# A nanobody against an Actinomycetota thioredoxin

The starting design was a 112-residue nanobody, posed with its CDR loops and part of its framework against a thioredoxin from Actinomycetota. All structures, and all judgments of whether binding rose, fell or held, came from computation rather than measurement.

Target sequence: MGLRSIDSPRRRPAPTTAHLTDSAGVTHVLTLEPRTLIVAVKSNCDGCRPFVEDLSIEFSDWRLIVVTRDPKPPEAGHRTVWFAPELMDDLEVVSAPFFVALDGSPLNVVTEGVVFAPEQVAREISEF

Starting nanobody: EVQLVESGGGLVQAGGSLRLSCVASGITLGDGAHAWYRQPPGNERDWVATIMGRRIDYADSVKGRFTVSRDNAKNTLYLQMNSLEPEDTATYYCWDHAHEIWGQGTLVTVSS

Co-folded model of the target and the binder:
């Protein structure tokens, strides 16, 4: 059994809400909307670095939410990384960097997978 | 002990070719997820290419010039680099996703 591949997209129901905890320890409840891109990152992850450090990265009209299981102090000049272990559990995300694309009504996971760079994510979502 | 050891770097003129090797020991590459990265002098480490099962992806900057392959009998990952440009000058690293390990790197210098 290998890594989840972006060659074989699998539509499945997505959670409709997420608990996102900021660096101050405050938890926000967010309604997840169509065209949402969840990117999971972790500590000591060189492939994760562009998702956190390069603020110029945009994914067309997809809303980017970066999440982690590793609560970390914020760093100036970096993208907000939300502590969201429950969302990651609900999405069955167990590695990083990993992306999950949410779309549709009702909300579904429309594509997902292990990635190593933002341009792989951009390629994958360009067909939606 | 689990190790990745890159080799094959060196000095080459623009337009030239090099083949890099990444030999694994203590683990079996198999059909696992592996990547090549490069670190230009004074810059961050950038993704170059990934091999994961049968899937191979390349950064736009190297697509068409670089080819990744894997020889499981030799437990070795390769990066064939053709049509080299001075902008390809970097230390090249291989990475194993499952064990989260890097090799020591091999320096490629492309002169104009």
């Amino acid at each position: 059994m290998g890594l989840r591949s972006i060659d074989s997209p699998r539509r499945r129901p997505a959670p409709t809400t997420a608990h996102l905890t900021d660096s101050a320890g405050v938890t926000h409840v967010l309604t997840l909307e169509p065209r949402t891109l969840i990117v999971a990152v972790k500590s000591n992850c060189d492939g994760c670095r562009p998702f956190v450090e390069d603020l110029s990265i945009e994914f067309s009209d997809w809303r980017l939410i970066v999440v982690t299981r590793d609560p970390k102090p914020p760093e100036a000049g970096h993208r907000t990384v939300w502590f969201a272990p429950e969302l990651m559990d609900d999405l069955e995300v167990v590695s990083a960097p990993f992306f999950v694309a949410l779309d549709g009504s009702p909300l579904n996971v429309v594509t997902e997978g292990v990635v190593f760079a933002p341009e792989q994510v951009a390629r994958e979502i360009s067909e939606f | 002990e689990v190790q990745l050891v890159e080799s094959g770097g060196g000095l080459v003129q623009a337009g030239g070719s090099l083949r890099l090797s990444c030999v694994a020991s203590g683990i079996t590459l198999g059909d696992g997820a592996h990547a090549w990265y490069r670190q230009p002098p004074g810059n961050e480490r950038d993704w170059v290419a990934t091999i994961m099962g049968r899937r191979i992806d390349y950064a736009d900057s190297v697509k068409g010039r670089f080819t990744v392959s894997r020889d499981n009998a030799k437990n070795t990952l390769y990066l064939q680099m053709n049509s080299l440009e001075p902008e390809d000058t970097a230390t090249y690293y291989c990475w194993d996703h499952a064990h989260e390990i890097w090799g020591q790197g091999t320096l490629v210098t492309v002169s104009s």

Residues are numbered sequentially along each chain, not by an antibody scheme. Binder A33, A35, W47, T50, W95 and H97 gathered around target F116. Farther out, binder E44, R45, R55, D60 and E100 formed salt bridges with target R49, D46, D7, R123 and K42, respectively. Each mutant was made from, and compared with, the best binder so far, called the parent.

## The surface around target F116 and V114

The first mutant combined T to Q at position 50 with W to Y at position 95, and the predicted verdict on binding was much worse. Both original residues, in CDR2 and CDR3 respectively, had rested against target F116. The mutant could not be placed reliably on the target, and neither mutation could be blamed alone.

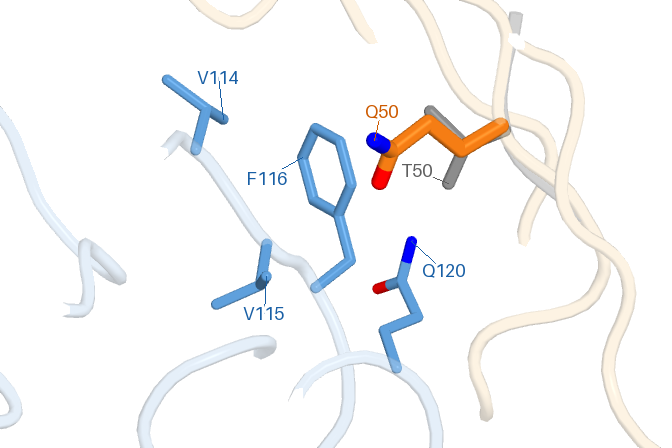
T to Q at position 50 is shown with the old side chain gray, the new one orange, and target V114, V115, F116 and Q120 blue. Only one of the repeated predictions is pictured each time, with dashes for its possible hydrogen bonds; only those that persist from model to model count as bonds in the text.

Introducing M to I at position 52 was predicted to leave binding about the same. In CDR2, methionine had touched target V114, whereas isoleucine also reached S5 and F116. The wider contact brought no clear benefit, and the parent was retained.

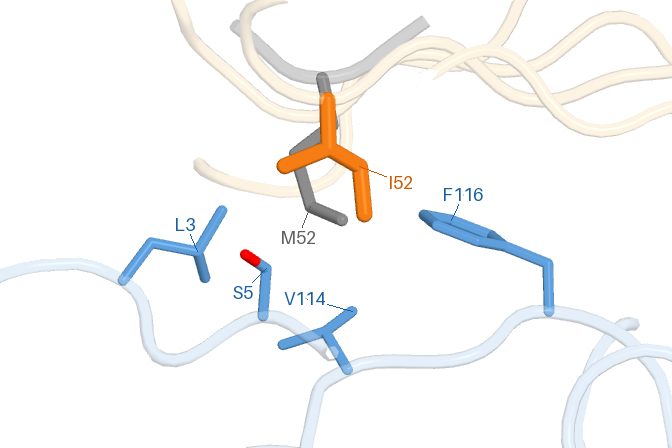
M to I at position 52 is shown with target L3, S5, V114 and F116.

With T to V at position 50, the complex was expected to be far less stable. Threonine had lain against target F116, but the mutant had no dependable pose. Valine is nearly the same shape with a methyl in place of the hydroxyl, which suggested that polarity mattered here.

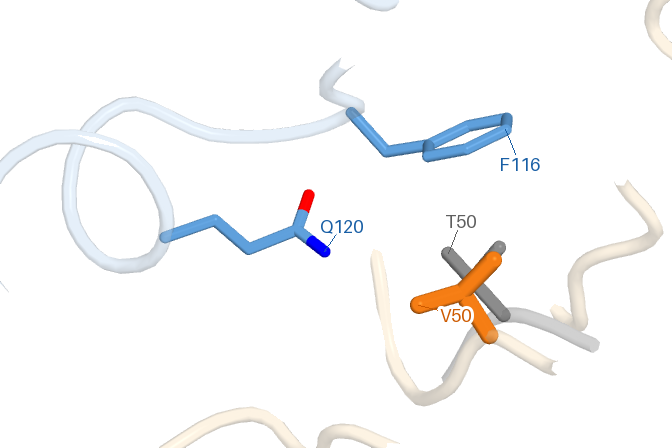
T to V at position 50 is shown with target F116 and Q120.

## CDR2 and the neighbouring CDR1

What A to H at position 59 produced was much weaker predicted binding. This CDR2 alanine had only grazed target E119 and R123, and with histidine no trustworthy complex emerged. There may have been too little room for a ring beside that target helix.

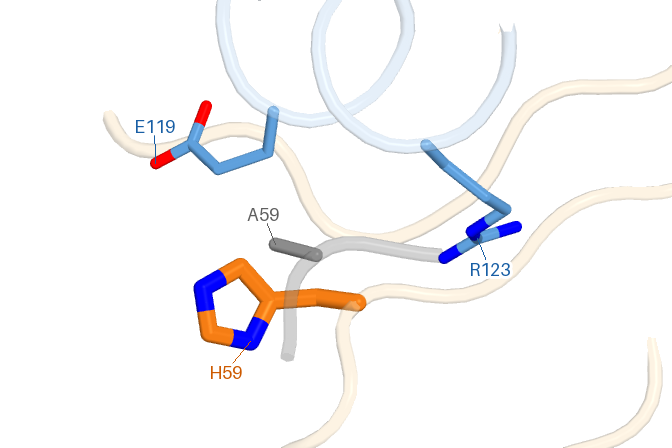
A to H at position 59 is shown with target E119 and R123.

It seemed that I to T at position 56 left predicted affinity about where it was. Neither side chain at this CDR2 position kept in contact with the target. Binder D57 gained a salt bridge to target R123, and binder H97 a hydrogen bond to the backbone of target A96, but the mutant did not replace the parent.

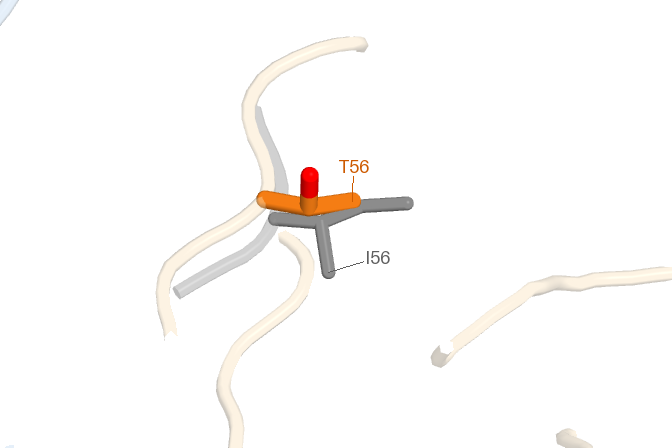
I to T at position 56 is shown with no target residue near enough to draw.

For A to W at position 35, the computed verdict was a large loss of binding. The CDR1 alanine had sat against target F116, and the mutant found no convincing pose. Tryptophan probably claimed space that the target's ring needed.

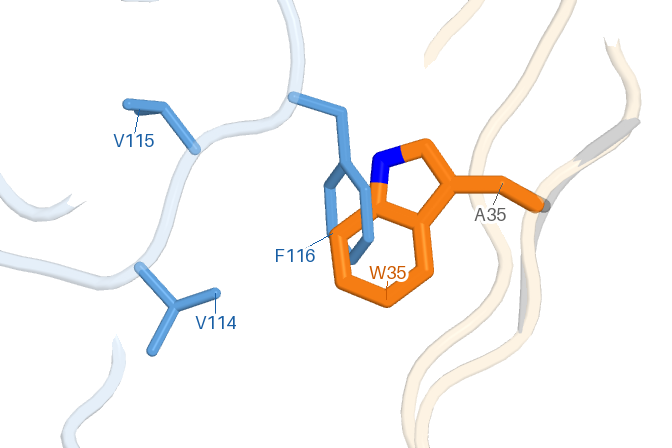
A to W at position 35, laid onto the parent's pose, is shown with target V114, V115 and F116.

Introducing T to Y at position 50 was predicted to lower binding sharply. Where threonine had fitted against target F116, tyrosine left the binding mode uncertain. Its hydroxyl sits at the end of a bulky ring, so the site seemed to demand small size as well as polarity.

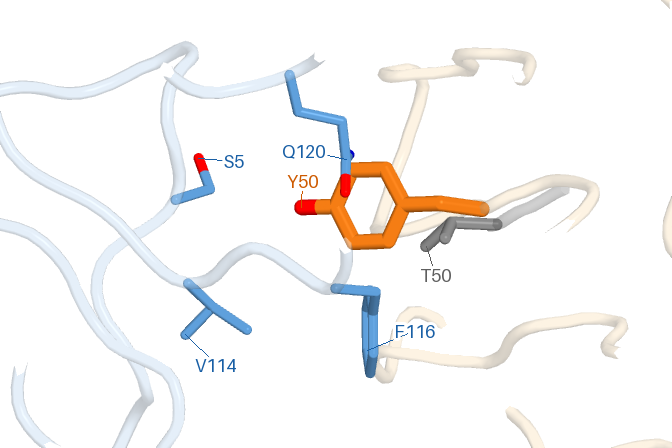
T to Y at position 50 is shown with target S5, V114, F116 and Q120.

Once the binder acquired R to N at position 55, the modelled complex was much less stable. The CDR2 arginine had lain along target I6 and D7 and formed a salt bridge with D7. Short, neutral asparagine offers neither that reach nor that charge, which may explain why no reliable pose was found.

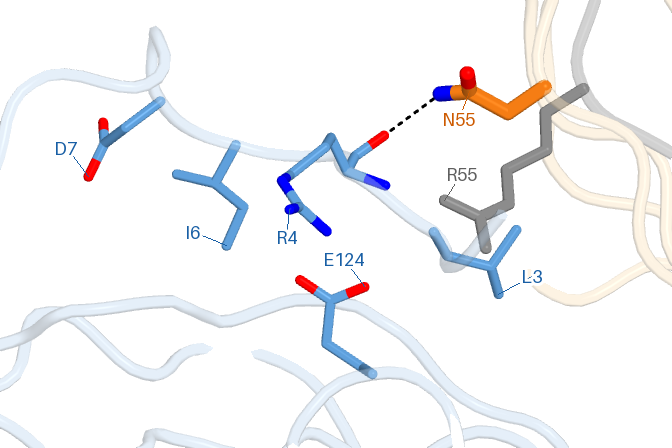
R to N at position 55 is shown with target L3, R4, I6, D7 and E124.

## Between target F116 and the helix bearing Q120 and R123

Together, T to S at position 50 and Y to F at position 58 produced tighter predicted binding. Serine kept the contact with target F116 and added a hydrogen bond to Q120, while CDR2 residue 58 kept its backbone hydrogen bond to target R123. The new bond was a plausible cause, although neither mutation was tested alone. This mutant became the parent.

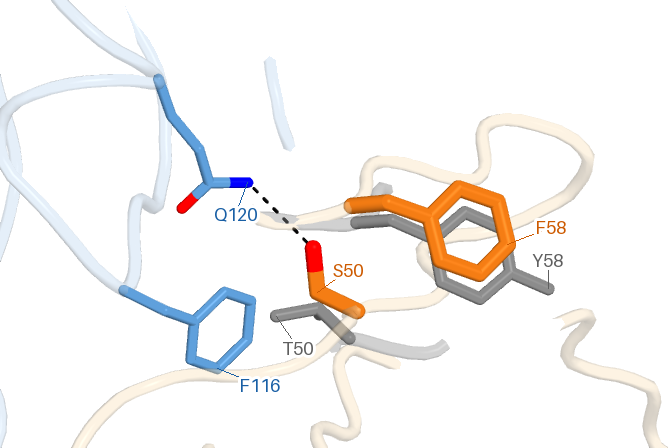
T to S at position 50 and Y to F at position 58 are shown with target F116 and Q120.

S to K at position 50 appeared to leave predicted affinity far lower. Serine had touched target F116 and bonded to Q120, whereas the lysine mutant could not be docked with confidence. A long, charged side chain was probably hard to bury there.

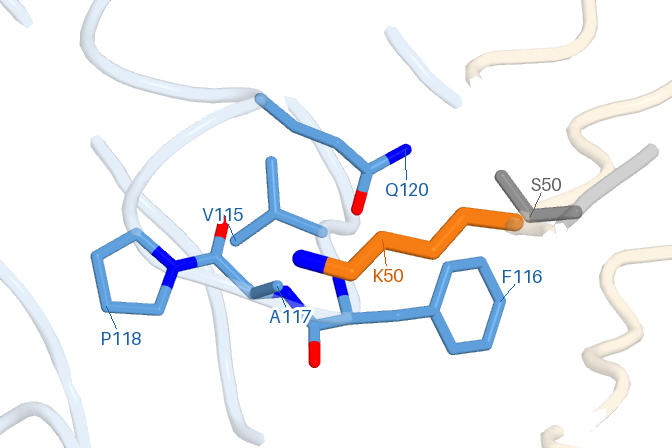
S to K at position 50, laid onto the parent's pose, is shown with target V115, F116, A117, P118 and Q120.

The predicted verdict on W to V at position 95 was roughly steady binding. Valine still met target F116, and binder A33 regained contact with that ring. Binder H97 also came against target A96 and hydrogen-bonded to the backbone of P97. A large aromatic thus seemed dispensable, perhaps because its neighbours adjusted, but the parent kept tryptophan.

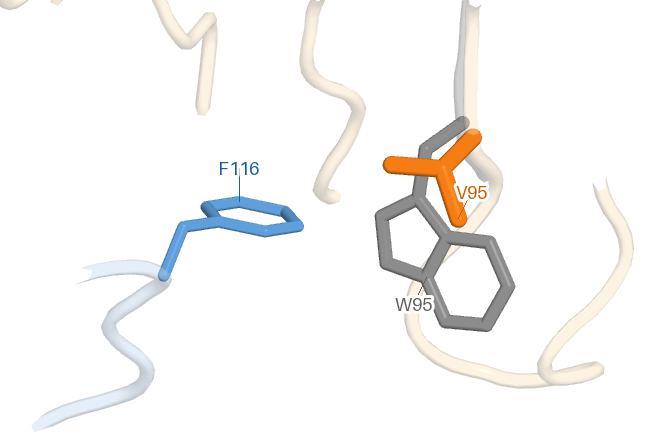
W to V at position 95 is shown with target F116.

Introducing F to D at position 58 was predicted to raise binding. Both residues hydrogen-bonded to target R123 through the backbone, so the contacts did not explain the gain. Aspartate may have suited an exposed site in the vicinity of a positive charge, though it made no salt bridge. It was carried forward.

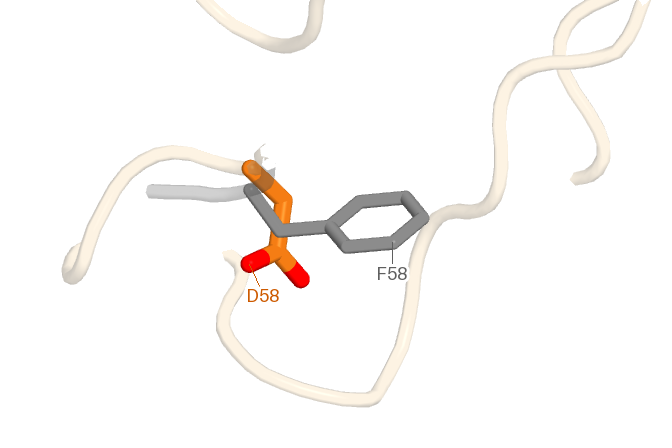
F to D at position 58 is shown with no target residue near enough to draw.

Given S to R at position 50 and D to S at position 58, the complex was expected to be far less stable. The parent's links from these positions to target F116, Q120 and R123 gave way to an uncertain pose. Arginine crowding the site would fit the result with lysine, but the two mutations were not separated.

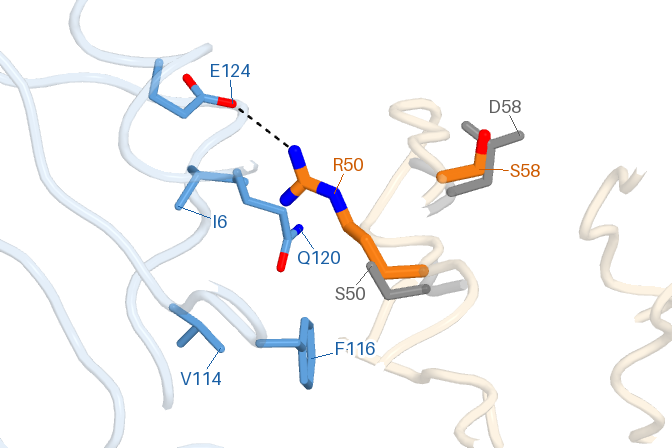
S to R at position 50 and D to S at position 58 are shown with target I6, V114, F116, Q120 and E124.

What M to I at position 52 produced in the current parent was tighter predicted binding. Methionine had touched target S5 and V114, and isoleucine added L3 and F116, plausibly filling this largely hydrophobic patch better. The same mutation had been neutral before positions 50 and 58 changed, so its value apparently depended on context. This mutant became the parent.

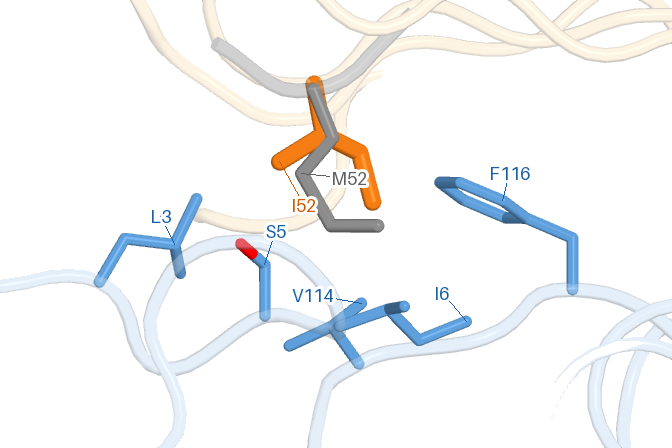
M to I at position 52 is shown with target L3, S5, I6, V114 and F116.

It seemed that D to Y at position 58, restoring the starting residue, left predicted affinity lower. The backbone bond to target R123 survived, and binder D57 settled against target Q120. However, binder R45 lost its packing against target D46, and binder E44 approached the like-charged target E53. Aspartate had now outperformed both aromatics, for reasons the local contacts did not reveal, and it stayed.

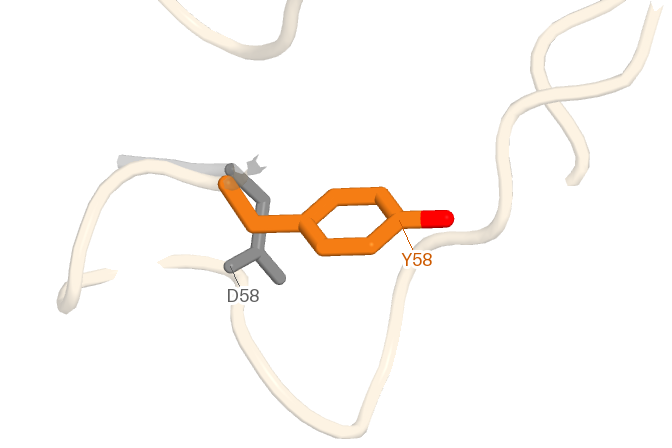
D to Y at position 58 is shown with no target residue near enough to draw.

## Target K42 and the N-terminal loop

For E to L at position 100, the computed verdict was worse binding. The CDR3 glutamate had formed a salt bridge with target K42, which leucine could only lean against. Binder H97 gained contacts with target S95 and A96, and binder W102 a hydrogen bond to target D46, while binder R45 lost its packing there. The gains apparently did not repay the lost charge pair.

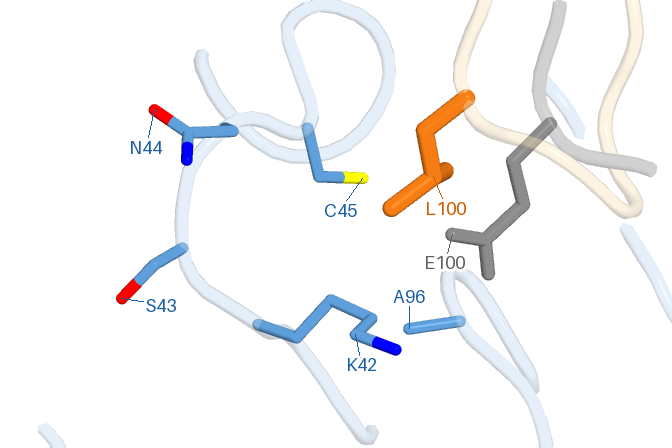
E to L at position 100 is shown with target K42, S43, N44, C45 and A96.

Introducing R to D at position 55 with D to S at position 58 was predicted to lower binding greatly. Residue 55 lost its hold on target I6 and D7, and binder R45 its packing against target D46, while S58 kept the backbone bond to target R123. Putting an acid near target D7 was a likely cause, consistent with the asparagine result, although serine may have contributed.

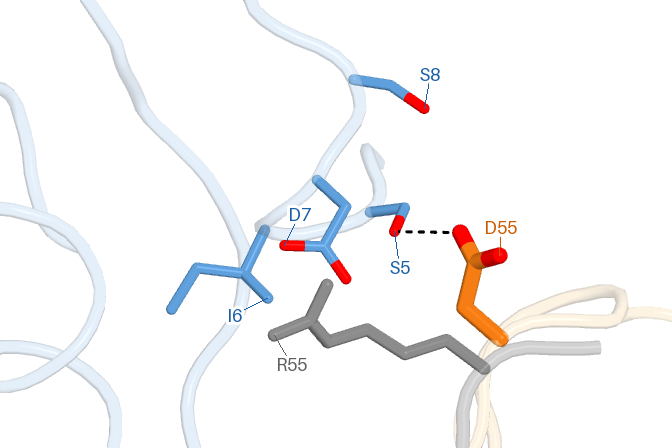
R to D at position 55 is shown with target S5, I6, D7 and S8.

With H to R at position 34 and I to Y at position 52, the modelled complex was less stable. CDR1 residue 34 only brushed target F116 in either form. Tyrosine hydrogen-bonded to the backbone of target L3 and touched R4, S5 and V114, but lost isoleucine's packing against L3 and F116. Binder R55 gained a salt bridge to target E124, and binder H97 reached target S95 and A96. Poorer hydrophobic packing may have outweighed these additions, but neither mutation was isolated, and the parent stood.

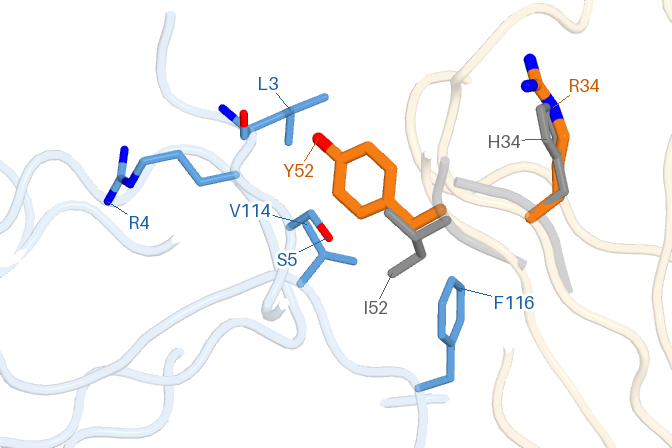
I to Y at position 52 and H to R at position 34 are shown with target L3, R4, S5, V114 and F116.

## The interface as a whole

The best design carried T to S at position 50, M to I at position 52 and Y to D at position 58. It had a confidently modelled interface and was predicted to bind far better than the starting nanobody.

Final nanobody: EVQLVESGGGLVQAGGSLRLSCVASGITLGDGAHAWYRQPPGNERDWVASIIGRRIDDADSVKGRFTVSRDNAKNTLYLQMNSLEPEDTATYYCWDHAHEIWGQGTLVTVSS

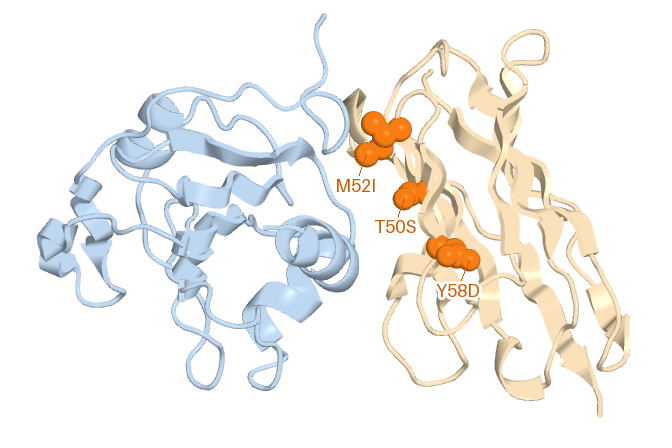
The final complex is shown with the target pale blue, the binder pale orange and the side chains that differ from the start as orange spheres.

The predictions favored a close fit around target F116, supplied by binder A35, Y37, W47, S50, I52 and W95. Position 50 did best with a small hydroxyl-bearing residue able to bond to target Q120, and position 52, in the final context, with a branched aliphatic one spanning target L3, V114 and F116. Position 95 accepted valine as well as tryptophan.

At the rim, they favored arginine at binder position 55 for target D7, glutamate at 100 for target K42, and aspartate over an aromatic at 58. The salt bridges from binder E44, R45 and D60 persisted but were never tested. The changes to avoid were added bulk at positions 35, 50 and 59, loss of the hydroxyl at 50, and removal of the charges at 55 and 100.